# Mutating a minibinder against a Sigma-70 protein

The target is a Sigma-70 protein from Actinomycetes, or possibly one domain of it.

Target sequence: MSETTIAAAGGTDPRDGLRAVRALRQLLDRLEMVQVDNARCQGWSWQQIAEALEVSRHTVRGRHAGRPAVPGTWEER

Starting binder sequence: ENVLELLLKGVRKAAEEGGSEESIEEGVEDFFESLREQFEFAPESIRKMFERIAEESFEDLVSAFKVLVEEARSQ

A model of the two together, with the target as the first chain:
């Protein structure tokens, strides 16, 4: 494929696309933290959270169980 | 309903409205407003965490929307 053909078909600078992917991944990771904390506040188990995210319980616990609890939420009182 | 559906809805709307800077920013604002509604009854600390994320992510998401909208319109 020539560079002209690729440019005509896709059009965008790959750097911009990669930056967009990074921005979206970072946003989604941070939103997952909020949603997980919210679910925990509502009494959800790690198993229920894992099922909702379609990942293993081990993955969810590995990502989130070590994070500081949001004050006044699911942390033990 | 889910975050992906809301994000694609905002991108599609901005693309259909011409993809201007204003339409892209509005699409991002609509996306965060829709997500904010999901936390209406959450504890204040959860809502504050969300607002911090929305504020810190706004410019990066606008930049990402520009790419996604440009791709959608160049089809």
């Amino acid at each position: 494929m020539s560079e002209t053909t690729i440019a005509a078909a896709g059009g965008t600078d790959p750097r911009d696309g990669l930056r967009a992917v990074r921005a979206l991944r970072q946003l989604l990771d941070r939103l997952e933290m909020v949603q997980v904390d919210n679910a925990r506040c509502q009494g959800w188990s790690w198993q229920q959270i894992a099922e909702a995210l379609e990942v293993s319980r081990h993955t969810v616990r590995g990502r989130h169980a070590g994070r500081p609890a949001v004050p006044g939420t699911w942390e033990e009182r | 309903e889910n975050v992906l559906e809301l994000l694609l809805k905002g991108v599609r709307k901005a693309a259909e409205e011409g993809g201007s800077e204003e339409s892209i920013e509005e699409g991002v604002e609509d996306f965060f407003e829709s997500l904010r509604e999901q936390f209406e009854f959450a504890p204040e600390s959860i809502r504050k965490m969300f607002e911090r994320i929305a504020e810190e992510s706004f410019e990066d998401l606008v930049s990402a929307f520009k790419v996604l909208v440009e791709e959608a319109r160049s089809q």

All structures and binding outcomes here are computed predictions, and none has been tested by experiment.

## Phe31Lys and Phe50Met

The binder's Phe31, in helix 2, packs against target Leu27, and its Phe50, in helix 3, against target Leu31. What is your best estimate: does combining Phe31Lys and Phe50Met strengthen, weaken or preserve binding?

It weakens binding greatly, by this estimate, so the starting design remains the current lead. The variant cannot be placed reliably on the target. Losing both aromatic rings and bringing a charge near a leucine probably disrupts hydrophobic packing, though the two effects cannot be separated.

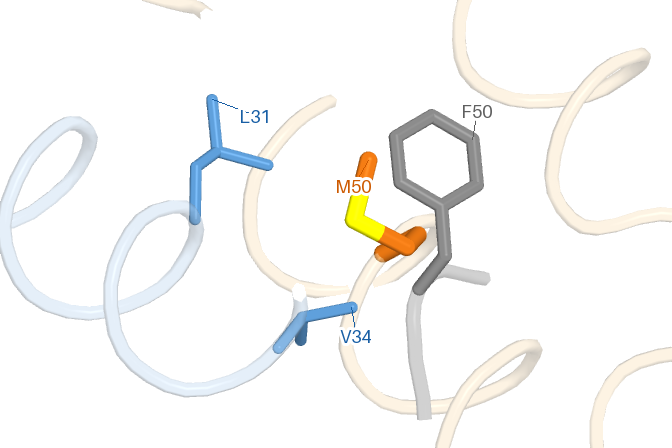
Phe50Met near target Leu31 and Val34, with the old side chain in gray, the new one in orange and target residues in blue. Only one of the repeated predictions is pictured each time, with dashes for its possible hydrogen bonds; the discussion ignores those that don't recur across predictions.

## Ser63Phe

Binder Ser63, in helix 3, has no lasting contact with the target. Does Ser63Phe favour or disfavour predicted binding?

It favours binding in the model, and this variant becomes the current lead. The new ring lies against target Asp16 and Arg19. It likely covers surface that serine is too short to reach, since even charged residues have carbon stems to pack on.

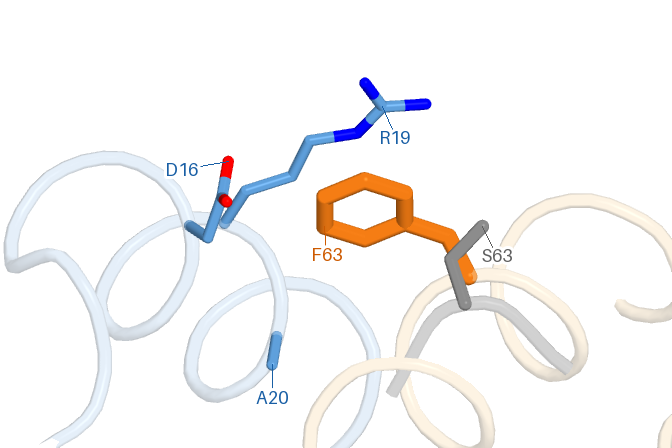
Ser63Phe beside target Asp16, Arg19 and Ala20.

## Ala42Ser

Binder Ala42, in the loop between helices 2 and 3, only grazes target Asn38. Suppose Ala42Ser were present. Would the design be expected to bind more poorly?

Yes, it is predicted to be a poorer binder and is set aside. Serine still only grazes Asn38. Binder Phe39 loses target Val34, while binder Phe41 picks it up and binder Pro43 meets target Cys41. The hydroxyl may shift the loop without earning a hydrogen bond to the target.

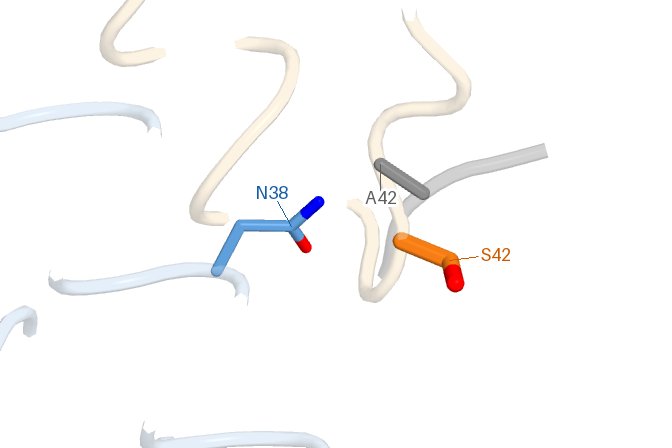
Ala42Ser beside target Asn38.

## Ser45Val

In the current lead, binder Ser45 in helix 3 brushes the target's loop residues Val70, Pro71 and Thr73. Is the Ser45Val variant predicted to bind more strongly or more weakly?

Neither: it is modelled about on par, and serine stays. Valine packs against target Val70, and binder Val3 gains target Leu31. These nonpolar contacts bring no clear benefit, perhaps because a target loop offers only loose support.

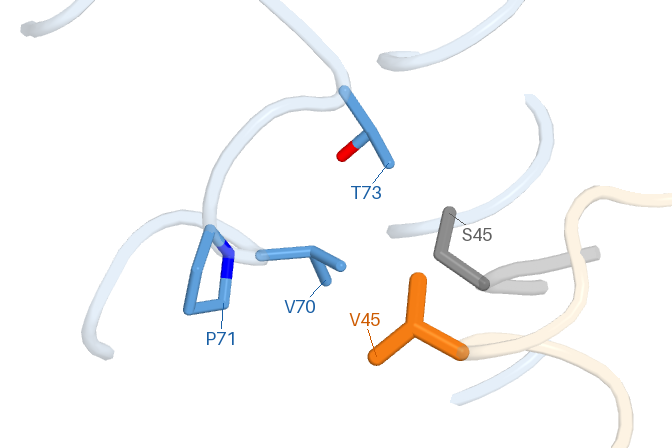
Ser45Val beside target Val70, Pro71 and Thr73.

## Ala64Val

Binder Ala64, in helix 3, sits against target Ala20 and Leu24. If you were deciding whether to order the Ala64Val variant, would you expect it to bind better or worse than the current lead?

Better; predicted binding improves, and the mutation is kept. Valine retains Ala20, though not Leu24 in this model. Binder Asp60 now packs on target Ala23, and binder Phe63 reaches Ala20. A modestly larger hydrophobic group seems to settle helix 3 against these small target residues.

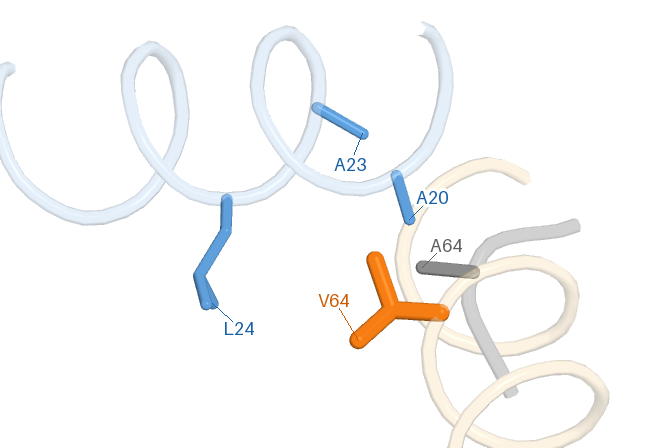
Ala64Val beside target Ala20, Ala23 and Leu24.

## Ile53Arg

Binder Ile53, in helix 3, packs against target Arg30 and Val34. By your estimate, does Ile53Arg strengthen, weaken or preserve binding?

It weakens binding sharply, by this estimate, and is dropped. Arginine touches the same residues. Binder Met49 gains target Asp37, and binder Glu56 gains a backbone hydrogen bond with Arg30. However, binder Gln38 loses its hydrogen bond to target Gln35, and binder Phe39 loses target Asn38. A positive charge probably fits badly between a hydrophobic valine and another arginine.

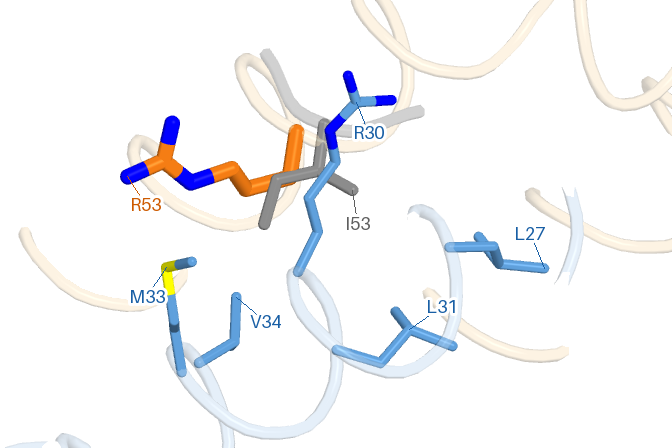
Ile53Arg with target Leu27, Arg30, Leu31, Met33 and Val34.

## Phe39Trp

Binder Phe39, in helix 2, rests on target Val34, Gln35 and Asn38. Does the model suggest that Phe39Trp favours or disfavours binding?

It strongly disfavours predicted binding, so phenylalanine stays. Tryptophan keeps Val34 and Gln35 but loses Asn38. Binder Phe32, Ile46 and Met49 also lose target Leu27, Cys41 and Met33, respectively. Such scattered losses suggest that the bulkier ring pushes neighbouring surfaces apart.

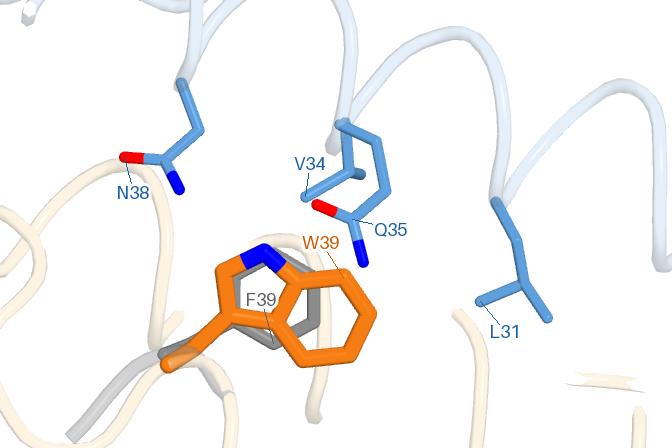
Phe39Trp among target Leu31, Val34, Gln35 and Asn38.

## Phe63His

Binder Phe63 now covers target Asp16, Arg19 and Ala20. With Phe63His in place, would this become a poorer binder in the model?

Yes, a poorer one by prediction, and the current lead is unchanged. Histidine touches the same residues and adds a hydrogen bond to the backbone of Asp16. Given the earlier result with serine, this site appears to value a broad nonpolar ring above hydrogen bonding.

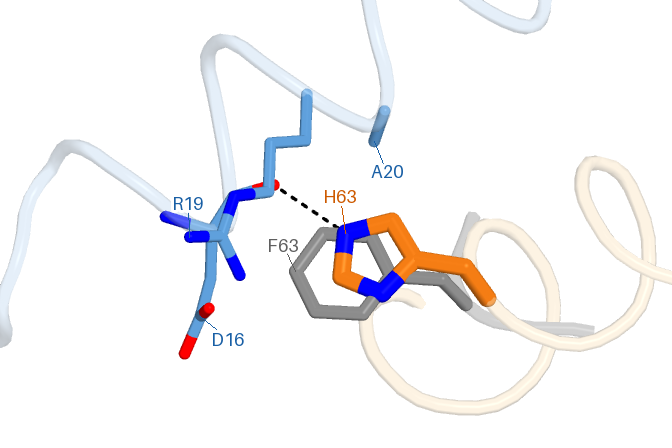
Phe63His beside target Asp16, Arg19 and Ala20.

## Phe50Glu and Asp60Thr

In binder helix 3, Phe50 packs on target Leu31, while Asp60 touches target Ala23 and forms a salt bridge with target Arg22. Is a variant with Phe50Glu and Asp60Thr expected to be stronger or weaker than the current lead?

Much weaker, by prediction, and both mutations are discarded. No dependable bound arrangement emerges. Glutamate puts a charge where a ring met leucine, and threonine cannot form the salt bridge. Either or both could be responsible.

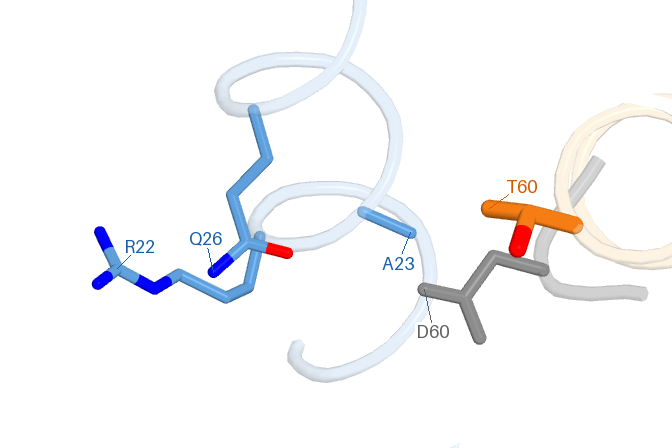
Asp60Thr beside target Arg22, Ala23 and Gln26.

## Ile46Val

Binder Ile46, early in helix 3, nestles among target Asp37, Asn38, Cys41 and Val70. Before ordering the Ile46Val variant, would you expect better or worse binding?

Far worse; predicted binding drops steeply, and isoleucine is retained. Valine reaches only Asn38. Binder Phe39 also loses target Asn38, and binder Ile53 loses target Val34. Although valine is just one carbon smaller, that extra reach seems necessary to fill this site and seat the neighbours.

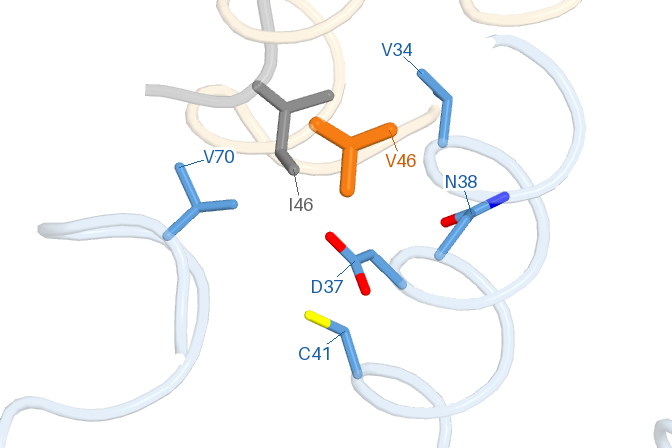
Ile46Val among target Val34, Asp37, Asn38, Cys41 and Val70.

## Phe39Leu and Glu70Leu

Binder Phe39 contacts target Val34, Gln35 and Asn38, whereas binder Glu70, in helix 3, has no consistent target partner. Would you estimate that Phe39Leu with Glu70Leu strengthens, weakens or preserves binding?

The pair weakens it, by this estimate, and is not kept. Binder Leu70 reaches target Ala7, but binder Leu39 lets go of target Gln35. The hydrogen bond from binder Gln38 to Gln35 disappears, and binder Met49 and Ile53 lose target Met33 and Val34, respectively. Leucine may underfill position 39, though neither mutation is tested alone.

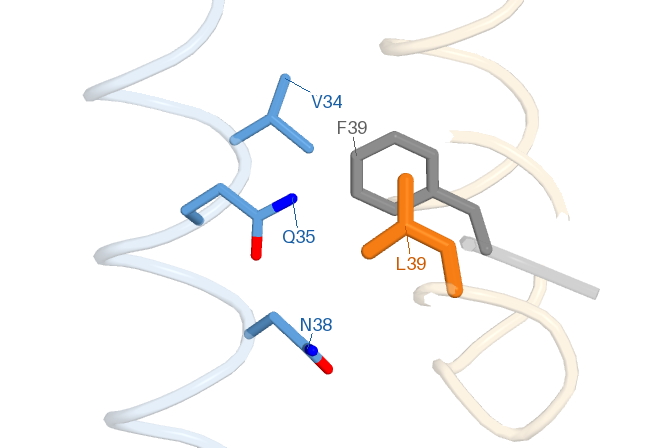
Phe39Leu beside target Val34, Gln35 and Asn38.

## Ala42Ser with Val64 present

The current lead has gained Val64 since Ala42Ser was first tried, and the binder's loop residue Ala42 still just skims target Asn38. Does Ala42Ser favour or disfavour predicted binding in this setting?

It disfavours binding in the model, and alanine stays. Serine only skims target Asn38 and Gln42. Binder Glu40 gains a backbone hydrogen bond with Asn38, and binder Phe41 again takes target Val34 from binder Phe39. Binder Phe32 loses target Leu27, and binder Gln38 loses its bond to target Gln35. The repeat supports the idea that serine unsettles the packing around this loop.

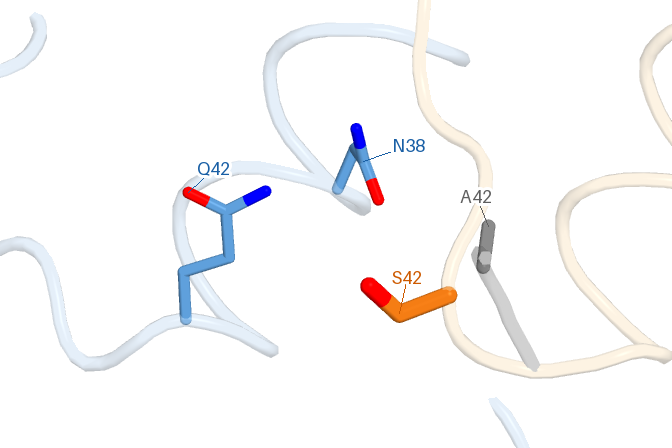
Ala42Ser near target Asn38 and Gln42.

## Met49Ile and Leu61Ile

In binder helix 3, Met49 lies against target Met33 and Val34, and Leu61 against target Leu27. Suppose Met49Ile and Leu61Ile were both present. Would predicted binding be poorer?

No, this is predicted to be a better binder, and it becomes the current lead. Binder Ile49 keeps Val34 and trades Met33 for target Val70. Binder Ile61 keeps Leu27, and binder Val3 gains target Leu28. The more rigid, branched side chains may fit these hydrophobic surfaces more snugly, but the credit belongs to the pair.

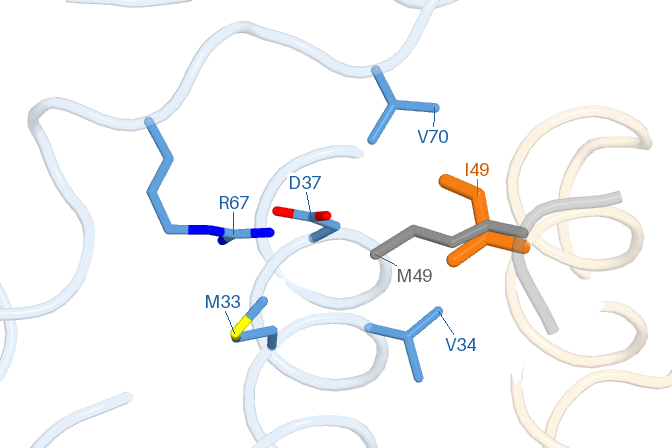
Met49Ile with target Met33, Val34, Asp37, Arg67 and Val70.

## Lys48Arg

Binder Lys48, in helix 3, makes no steady contact with the target. Is the Lys48Arg variant modelled as a stronger or weaker binder than the current lead?

Neither; its predicted binding is about the same, and lysine stays. Arginine finds no stable target partner either. Swapping one positive side chain for another away from the interface probably changes little.

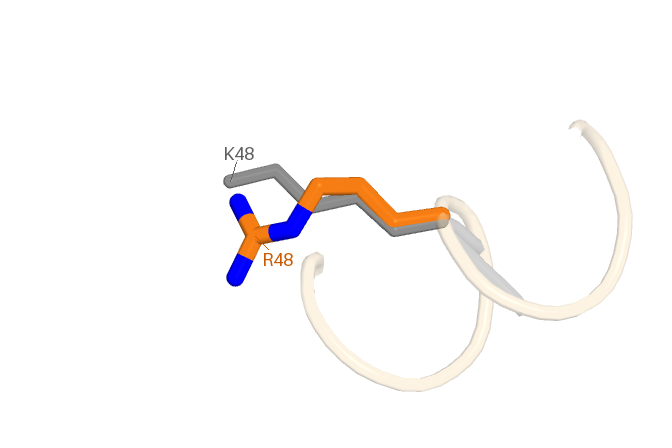
Lys48Arg, with no target residue close enough to be drawn.

## Glu1Gln

Glu1, at the binder's N-terminus, does not persistently touch the target. If you ordered the Glu1Gln variant, should you expect better or worse binding?

Neither, predicted binding is about the same, so the current lead stands. Glutamine also stays clear of the target, which likely explains why removing this charge matters so little.

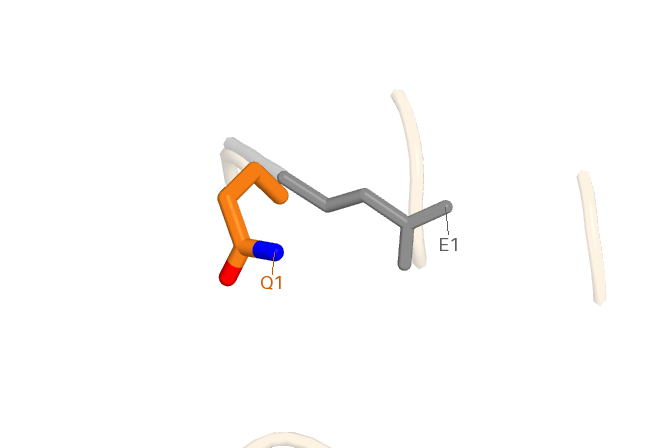
Glu1Gln, with no target residue near enough to show.

## Phe39Leu and Ile61Val

Binder Phe39 packs on target Val34, Gln35 and Asn38, and binder Ile61 on target Leu27. What is your estimate for Phe39Leu with Ile61Val: is binding strengthened, weakened or preserved?

Weakened, by this estimate, and neither mutation is kept. Leu39 again loses Gln35, and Val61 scarcely reaches Leu27. Binder Gln38 loses its hydrogen bond to Gln35, while binder Ile49 and Ile53 both lose Val34. Each smaller side chain may leave a gap. The losses shared by both Phe39Leu variants point toward position 39 without isolating it.

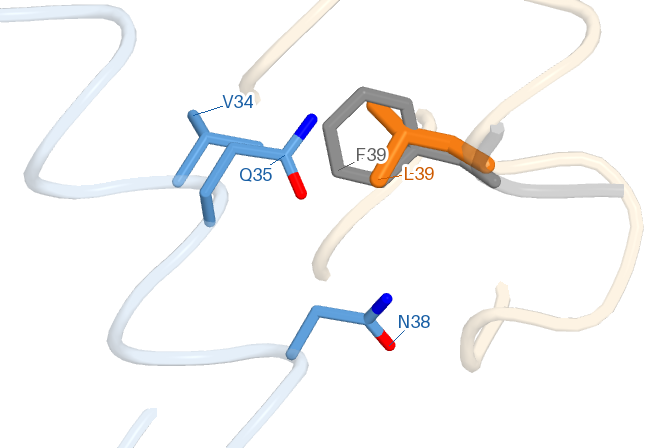
Phe39Leu with target Val34, Gln35 and Asn38.

## What this target wants from a binder

The best design carries Met49Ile, Leu61Ile, Ser63Phe and Ala64Val. It is predicted to bind far better than the starting design, and its interface is modelled with confidence.

Final binder sequence: ENVLELLLKGVRKAAEEGGSEESIEEGVEDFFESLREQFEFAPESIRKIFERIAEESFEDIVFVFKVLVEEARSQ

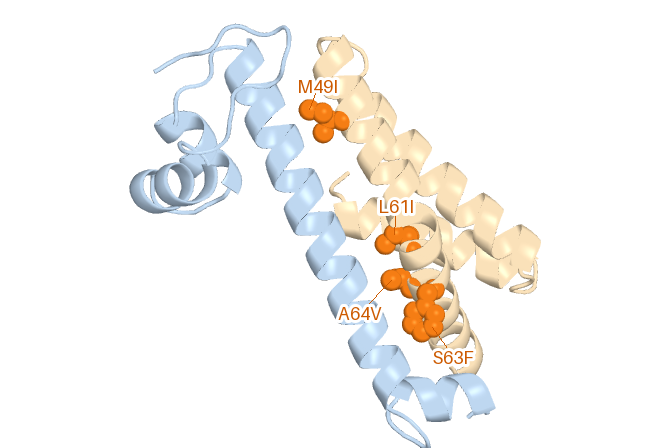
The whole final complex, with the target in pale blue, the binder in pale orange and the side chains that differ from the start as orange spheres.

The predictions favour close hydrophobic packing along the target's helical surface. In the middle, binder Phe31, Phe32 and Ile61 cover target Leu27, while binder Val3, Leu35 and Phe50 meet target Leu31. At one end, binder Phe39, Ile46, Ile49 and Ile53 pack around target Val34, Asn38 and Val70. At the other, binder Phe63, Val64 and Val67 gather around target Ala20. Polar support comes from binder Gln38 with target Gln35, binder Glu56 with target Arg30, and binder Ser45 with the backbone of target Pro71.

Among the residues tried in the binder, the predictions favour phenylalanine at 39 and 63, isoleucine at 46 and 53, valine at 64, alanine at 42, and isoleucines at 49 and 61 as a pair. Positions 1, 45 and 48 tolerate the substitutions tried. The predictions argue against placing charges on the hydrophobic face, shortening Ile46, enlarging Phe39, or making position 42 or 63 polar, even when the change adds a hydrogen bond.